Biochemist: The target is the histidine biosynthesis bifunctional protein HisIE from Candidatus Curtissbacteria, possibly a single domain of it.

Target sequence: MTERRILLSCADLNFTKFRQLSEDIIPANIFDSQTGHHLIQAFMNKDAVDLTLKTKEVYFWSRKEKSLWRKGETSGNKLIVNRIEVDCDRDSINIYVTATGPACHLGTISCFDVSSQG

Starting minibinder sequence: GAGAAVSEELRRVIREFEEDGSLSSRSVYDFLRALVQEFWFDGEISEEAARRMLAVIDRNPDNPSAMLRELKRIVEQ

Folding the sequences together gives this model.
Amino acid sequence: MTERRILLSCADLNFTKFRQLSEDIIPANIFDSQTGHHLIQAFMNKDAVDLTLKTKEVYFWSRKEKSLWRKGETSGNKLIVNRIEVDCDRDSINIYVTATGPACHLGTISCFDVSSQG
Amino acid sequence: GAGAAVSEELRRVIREFEEDGSLSSRSVYDFLRALVQEFWFDGEISEEAARRMLAVIDRNPDNPSAMLRELKRIVEQ
Repeated sequence: MTERRILLSCADLNFTKFRQLSEDIIPANIFDSQTGHHLIQAFMNKDAVDLTLKTKEVYFWSRKEKSLWRKGETSGNKLIVNRIEVDCDRDSINIYVTATGPACHLGTISCFDVSSQG
Repeated sequence: GAGAAVSEELRRVIREFEEDGSLSSRSVYDFLRALVQEFWFDGEISEEAARRMLAVIDRNPDNPSAMLRELKRIVEQ
């Protein structure tokens, strides 16, 4: 559980664990590299991971829209990838980023969760 | 309505995790967190409901049975 390794390729991931529940996706956790704060929790499919690795900007998969999306695309707030860690079962990832704009405008409940400041 | 759709998918996911003990890993917790966030982002549940579900997941890190039981109570309200 506590062992993690650096993701080098989407081939290092197992996208089939949740196939029966939904589709070939994995959960991804986005953390601020400097503060350690949890910023975003969302799904990624193989294409999202591949594009994230190639561009160093985080892409997610929308099950509703059946499309890739990038957080902050319209706001200009970029999430630049510093590193990606894979859990030991290869079915969940942690992405450590630098946000180039106001981090609190990421549009998630975990954007520095109000309760985490108390 | 939108609450019914969320309730059905979450109940199905909870049942699958209960029936397949091999899915009771930390990635299951991450999957459930991502699912709750998606429902909130899509407007399917309120922020209050999402925060309650996330709190249940986070406070039961080593007790998946309790976590799933508490989640079921929320989705059945």

All structures and binding effects here are computed predictions, not experimental findings.

Would the binder mutations p.Phe31Met and p.Glu44Ile together count as affinity-maturing?

Structural biologist: No, predicted affinity erodes sharply. Binder Phe31, on helix 2, sits against the target's hydrophobic Phe18, Leu21, Ile25 and Phe43, while loop residue Glu44 grazes target Lys64. The mutant cannot be placed reliably. Losing the ring is a plausible cause, though it is not isolated. The start remains the working design.

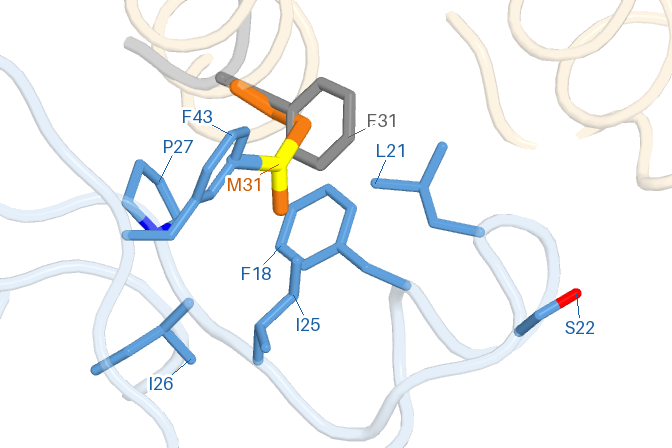
Binder p.Phe31Met near target Phe18, Leu21, Ile25 and Phe43, with the old side chain gray, the new one orange and target residues blue. Only one of the repeated predictions is pictured each time, with dashes for its possible hydrogen bonds; the description keeps to bonds found in a majority of the models.

Biochemist: Does p.Phe41Leu strengthen binding?

Structural biologist: No, predicted binding stays about the same. Binder Phe41, on helix 2, only brushes target Gly107, so there seems little to lose. Leucine finds no lasting contact and is not kept.

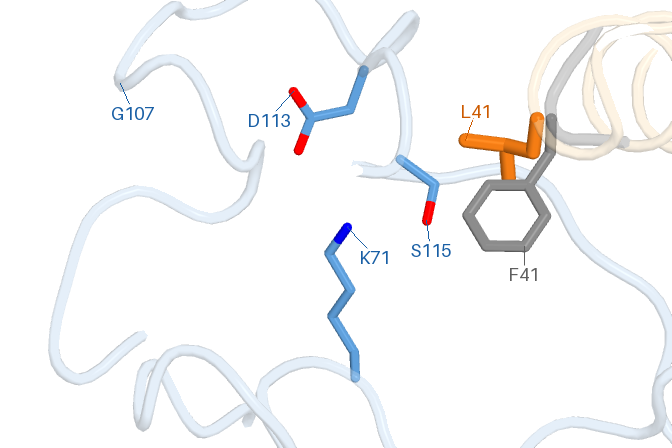
Binder p.Phe41Leu with target Lys71, Gly107 and Asp113.

Biochemist: Should p.Val13Ile with p.Ser25Asp be avoided?

Structural biologist: Not necessarily; the pair is predicted to be neutral. Binder position 13, on helix 1, skims target Leu21 either way. On helix 2, Asp25 turns a hydrogen bond with target Lys17 into a salt bridge, but nearby target Asp89 and Asp91 may repel it enough to cancel the gain. Neither mutation is kept.

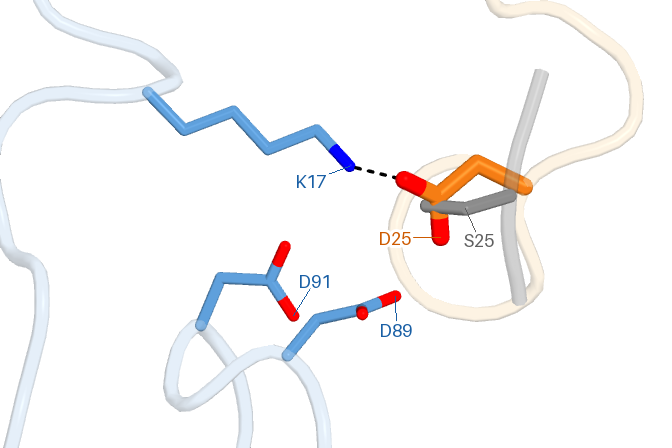
Binder p.Ser25Asp with target Lys17, Asp89 and Asp91.

Biochemist: True or false: p.Glu9Leu with p.Arg51Glu strengthens binding.

Structural biologist: False; modelled binding gets weaker. Binder helix 1 loses Glu9's salt bridge to target Arg63, which uncharged leucine cannot make, and helix 3 loses Arg51's contact with target Ile109. Either loss could matter, and both mutations are dropped.

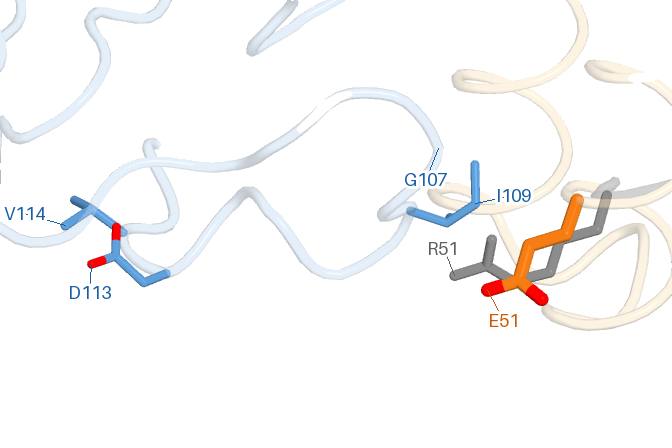
Binder p.Arg51Glu with target Gly107, Ile109 and Asp113.

Biochemist: Would one anticipate a mutant with p.Leu23Phe, p.Ser27Asn and p.Glu38Phe binding less well than the working design?

Structural biologist: Yes, weaker binding is predicted. In a binder loop, Phe23 reaches beyond target Lys17 to Phe18, Gln20 and Leu21. On helix 2, however, Asn27 loses serine's hydrogen bond to target Lys17, and Phe38 forfeits the salt bridge to target Arg63. The binder shifts, and the added packing apparently fails to compensate.

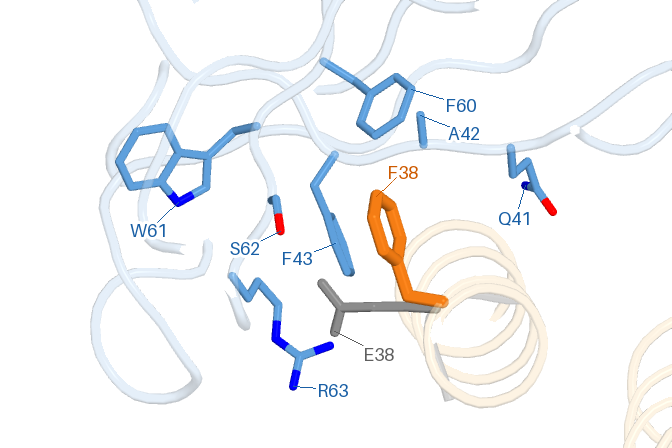
Binder p.Glu38Phe with target Ala42, Phe43 and Arg63.

Biochemist: Would p.Arg12Val with p.Glu38Tyr mature affinity?

Structural biologist: No, computed affinity erodes badly. Valine cannot reproduce the hydrogen bond from Arg12, on binder helix 1, to the backbone of target Leu21. Binder Tyr38 adds contact with target Leu21 and Ile25 but cannot form glutamate's salt bridge with target Arg63. The binder docks differently, suggesting that these polar links help position it.

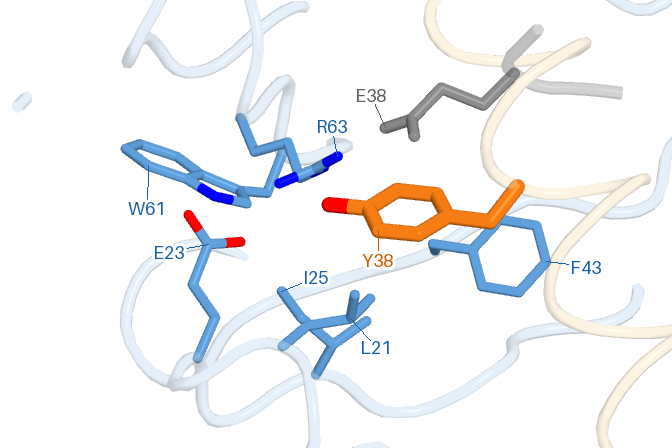
Binder p.Glu38Tyr with target Leu21, Ile25, Phe43 and Arg63.

Biochemist: Do p.Glu16Ser, p.Arg33Pro and p.Glu44Lys strengthen binding?

Structural biologist: No, predicted binding gets far weaker, with no dependable docking. Originally, binder Glu16 rests on target Leu21, Arg33 on target Gln41, and Glu44 lies just within reach of target Lys64. Proline may disrupt helix 2, and the new lysine may repel Lys64, but their effects cannot be separated.

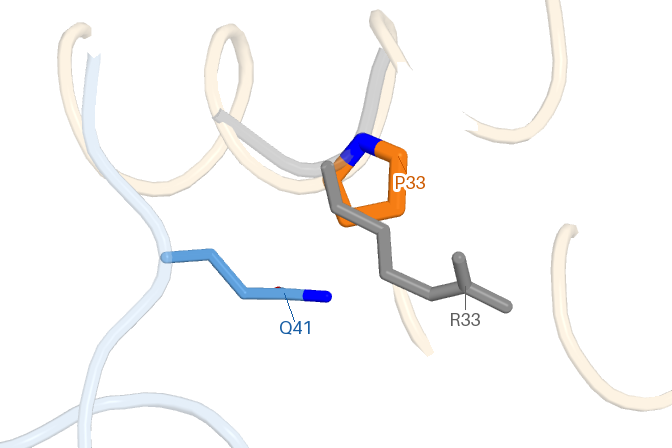
Binder p.Arg33Pro with target Gln41.

Biochemist: Should p.Glu16Ala be avoided?

Structural biologist: No, it boosts predicted binding and enters the working design. Glutamate on binder helix 1 lies against target Leu21, which alanine hardly reaches. Removing a charge from beside a hydrophobic side chain may lower the cost of shedding water. Binder Ala34 also gains contact with target Pro27, though other contacts fade.

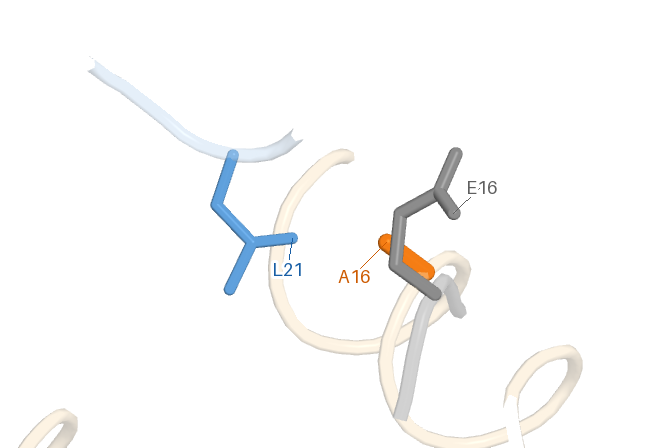
Binder p.Glu16Ala with target Leu21.

Biochemist: True or false: p.Gln37Trp with p.Phe41Met strengthens binding.

Structural biologist: True, modelled binding improves, and both helix 2 mutations are kept. Binder Gln37 hydrogen-bonds to target Gln41, whereas the broad tryptophan ring covers target His38, Ile40, Gln41 and Cys111. Binder Phe41 by now leans on target Trp69; flexible methionine keeps that contact and adds target Ile40. Wider nonpolar coverage may help, but the credit belongs to the pair.

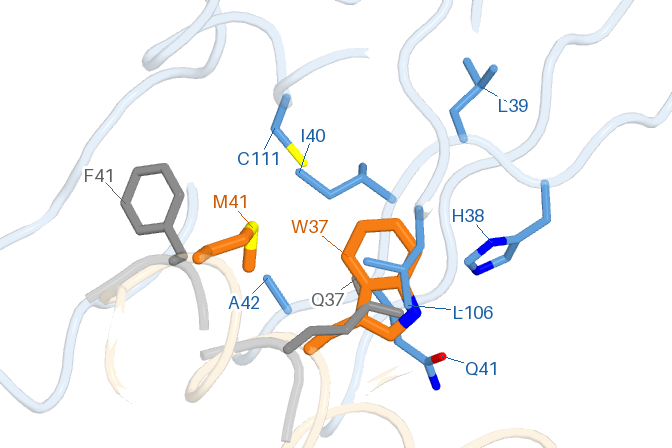
Binder p.Gln37Trp and p.Phe41Met with target His38, Ile40, Gln41 and Cys111.

Biochemist: Would one anticipate weaker binding from p.Trp40Arg?

Structural biologist: Yes, weaker binding is expected, so tryptophan stays. Binder Trp40, on helix 2, rests against target Cys111, while arginine meets target Ile109 instead. A charged, flexible chain probably suits this nonpolar surface less than an aromatic ring does.

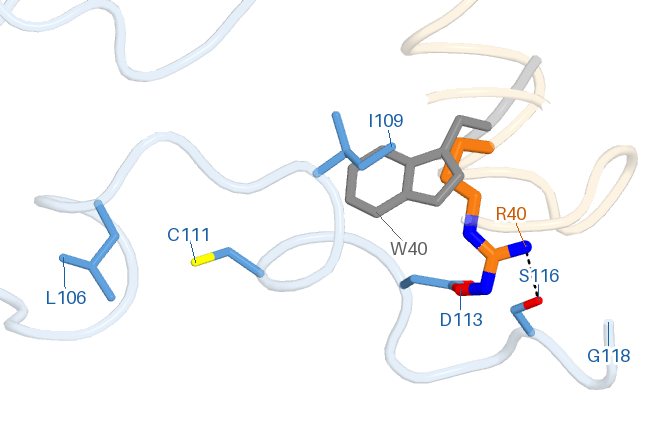
Binder p.Trp40Arg with target Leu106, Ile109 and Cys111.

Biochemist: Would p.Trp40Arg be affinity-maturing alongside p.Val13Ile and p.Glu47Arg?

Structural biologist: No, predicted affinity erodes again. Binder position 40 trades target Cys111 for Phe112, and position 13 stays out of steady contact. Arg47, on binder helix 3, gains a hydrogen bond to target Ser115, which seemingly cannot make up for the missing tryptophan.

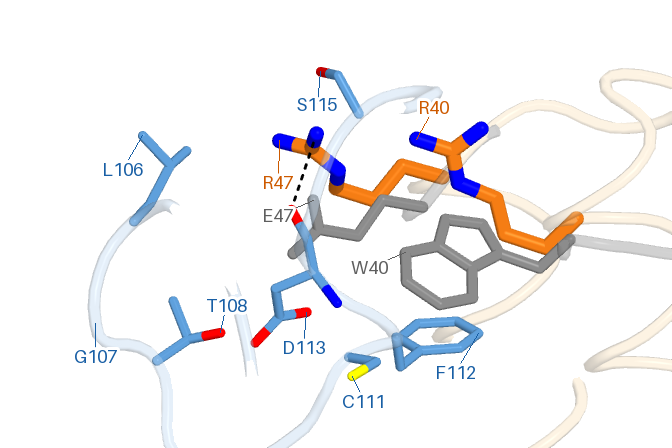
Binder p.Trp40Arg and p.Glu47Arg with target Cys111, Phe112 and Ser115.

Biochemist: Does the reversal p.Trp37Gln strengthen binding?

Structural biologist: No, computed binding gets weaker. Glutamine retains contact with target Gln41 but gives up His38, Ile40 and Cys111. The binder also shifts, and its Ser24 and Ser27 lose hydrogen bonds to target Asp89. The cost may lie in that rearrangement rather than simply in side-chain size.

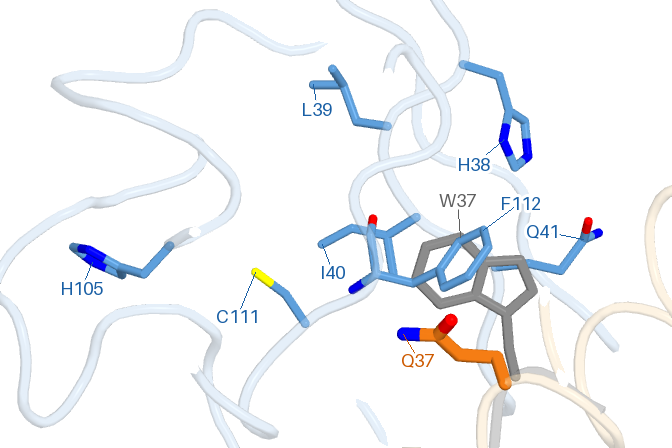
Binder p.Trp37Gln with target His38, Ile40, Gln41 and Cys111.

Biochemist: Should p.Phe17Ala be avoided?

Structural biologist: As a lone change to this working design, yes; predicted binding drops. Phe17, on binder helix 1, presses against target Leu21, and alanine scarcely reaches it. With no other mutation to compensate, that leucine is probably less well covered. Hydrogen bonds to target Asp89 also disappear.

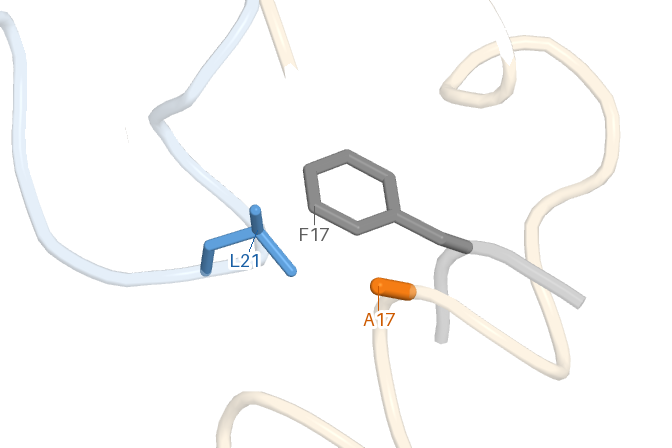
Binder p.Phe17Ala with target Leu21.

Biochemist: True or false: combining p.Arg12Gln, p.Arg26Ala and p.Leu54Val strengthens binding.

Structural biologist: False; binding is predicted to weaken. Binder Gln12 loses arginine's hydrogen bond to the backbone of target Leu21, and Ala26, on helix 2, loses faint contact with target Thr2 and Asp87. Position 54, on helix 3, has no lasting target contact, so any effect there is probably indirect. The binder shifts, with no single mutation clearly responsible.

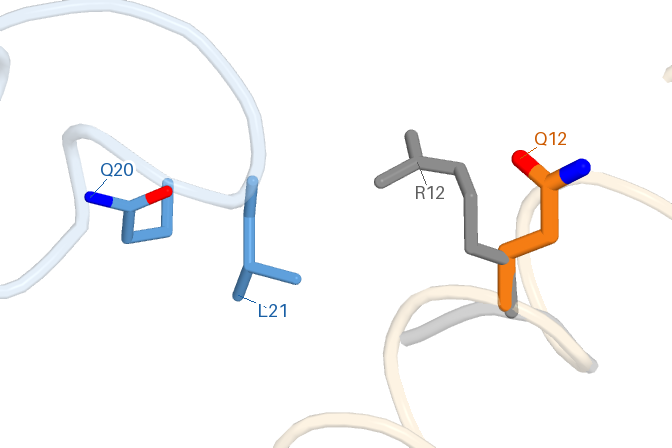
Binder p.Arg12Gln with target Gln20 and Leu21.

Biochemist: Would one anticipate a mutant with p.Arg12Trp, p.Trp40Val and p.Arg51Leu binding less well?

Structural biologist: Yes, far weaker binding is expected. Binder Trp12 touches target Leu21 without the backbone hydrogen bond, and the small Val40 no longer reaches target Cys111. Binder Leu51 picks up target Gly107, which seems a poor exchange for those losses.

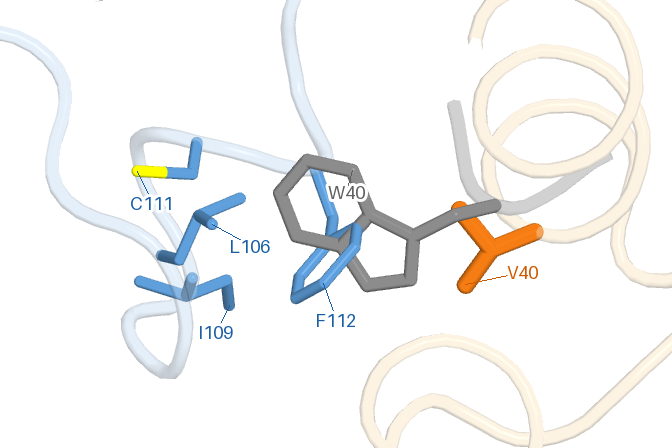
Binder p.Trp40Val with target Leu106, Ile109 and Cys111.

Biochemist: Would p.Leu23Glu with p.Ala34Gln be considered affinity-maturing?

Structural biologist: No, modelled affinity erodes severely. Binder Leu23 nestles against target Lys17 and Phe18, and glutamate abandons both. Ala34, on binder helix 2, fits against target Pro27 and Phe43; glutamine leaves Pro27 and hydrogen-bonds to the backbone of target Gln41. The binder moves, perhaps because charge replaces hydrophobic packing and bulk enters a tight spot.

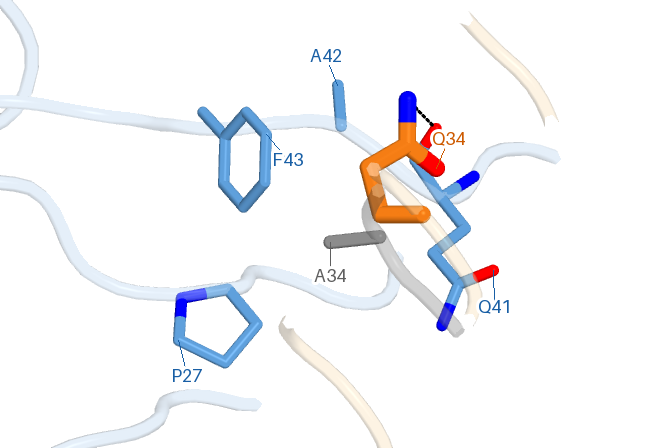
Binder p.Ala34Gln with target Pro27, Gln41, Ala42 and Phe43.

Biochemist: Does p.Trp37Ser strengthen binding?

Structural biologist: No, predicted binding stays about the same, and Trp37 remains. Serine gives up target His38, Ile40 and Cys111 but hydrogen-bonds to the backbone of target Gln41, which may compensate. Since serine is tolerated where glutamine is not, size alone cannot explain this position.

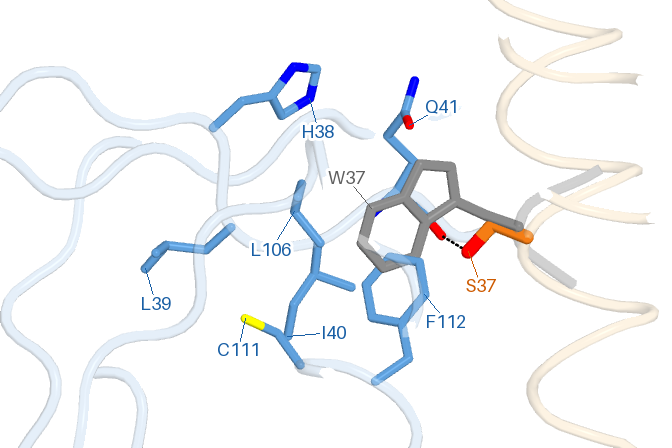
Binder p.Trp37Ser with target His38, Ile40, Gln41 and Cys111.

Biochemist: Should p.Leu35Arg with p.Glu47Ala be avoided?

Structural biologist: Yes, computed binding drops steeply. Leu35, on binder helix 2, lies against target Phe43. Arginine keeps that contact but brings a positive charge close to target Arg63. Binder position 47 goes from no stable contact to grazing target Ile109 and Asp113. Repulsion is a likely explanation, though the pair does not isolate it.

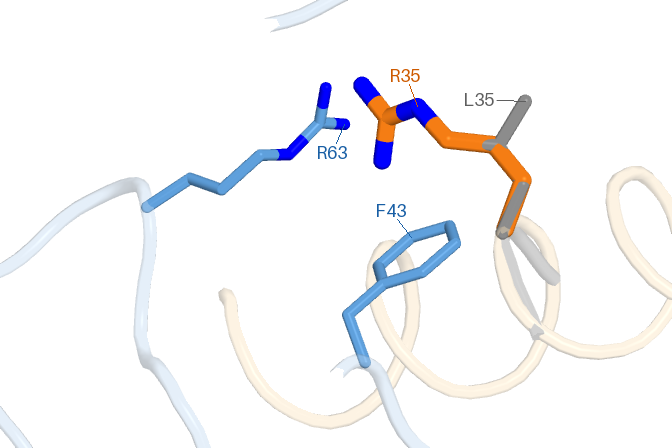
Binder p.Leu35Arg with target Phe43 and Arg63.

Biochemist: True or false: combining p.Val13Ile, p.Phe17Ala and p.Asp30Val strengthens binding.

Structural biologist: True, predicted binding improves, and all three are kept. Binder Ile13 now reaches target Leu21, as do binder Ala16, Ala17 and Leu23. That shared coverage may explain why Phe17 can go here, although removing it alone hurts. On helix 2, Val30 loses the hydrogen bonds to target Gln41 and Ser92 but stays against target Pro27, whose nonpolar ring may prefer valine to aspartate. No single mutation can claim the gain.

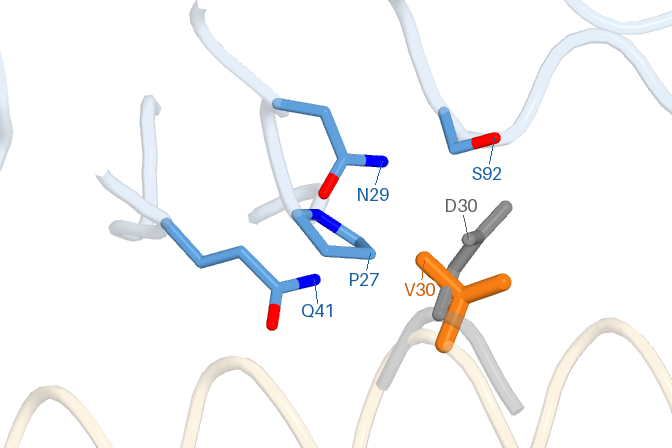
Binder p.Asp30Val with target Pro27, Asn29, Gln41 and Ser92.

Biochemist: Which design comes out best overall?

Structural biologist: That last mutant, which is predicted to bind far better than the start. It carries p.Val13Ile, p.Glu16Ala, p.Phe17Ala, p.Asp30Val, p.Gln37Trp and p.Phe41Met, and its interface is modelled with confidence.

Final sequence: GAGAAVSEELRRIIRAAEEDGSLSSRSVYVFLRALVWEFWMDGEISEEAARRMLAVIDRNPDNPSAMLRELKRIVEQ

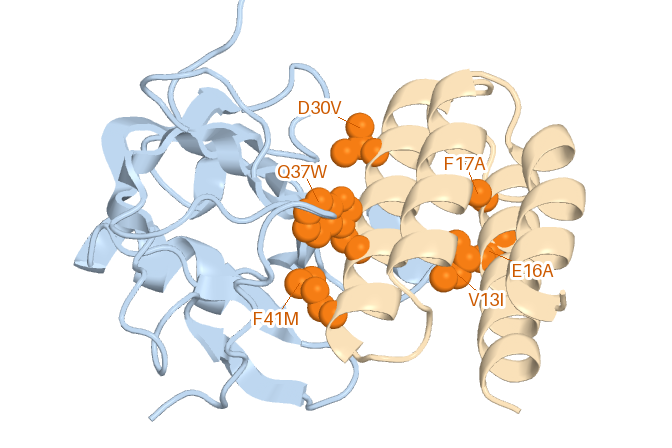
The final complex, with the target pale blue, the binder pale orange and side chains that differ from the start as orange spheres.

Biochemist: What does this target want from a binder?

Structural biologist: The predictions favor a hydrophobic center on binder helix 2: aromatic Phe31 against target Phe18, Leu21, Ile25 and Phe43, with Val30, a small Ala34 and Leu35 covering target Pro27 and Phe43. Around target Leu21 they favor nonpolar side chains that fit together, here binder Ile13, Ala16, Ala17 and Leu23. Farther along, binder Trp37 spans target His38 to Gln41, though serine does about as well where tried. Binder Trp40 ends up on target Leu106, and Met41 on target Trp69.

At the edges, they favor keeping polar partners: acidic binder Glu9 and Glu38 for target Arg63, binder Arg12 for the backbone of target Leu21, and binder Ser24, Arg26 and Ser27 for the acidic target loop holding Asp87, Asp89 and Asp91.

They disfavor binder arginine at 40, glutamine at 37 and trimming Phe17 on its own. Less certainly, because the evidence comes from combined mutations, they argue against charge at binder positions 23 or 35, proline at 33, bulk at 34, and replacing Arg12, Phe31 or Glu38.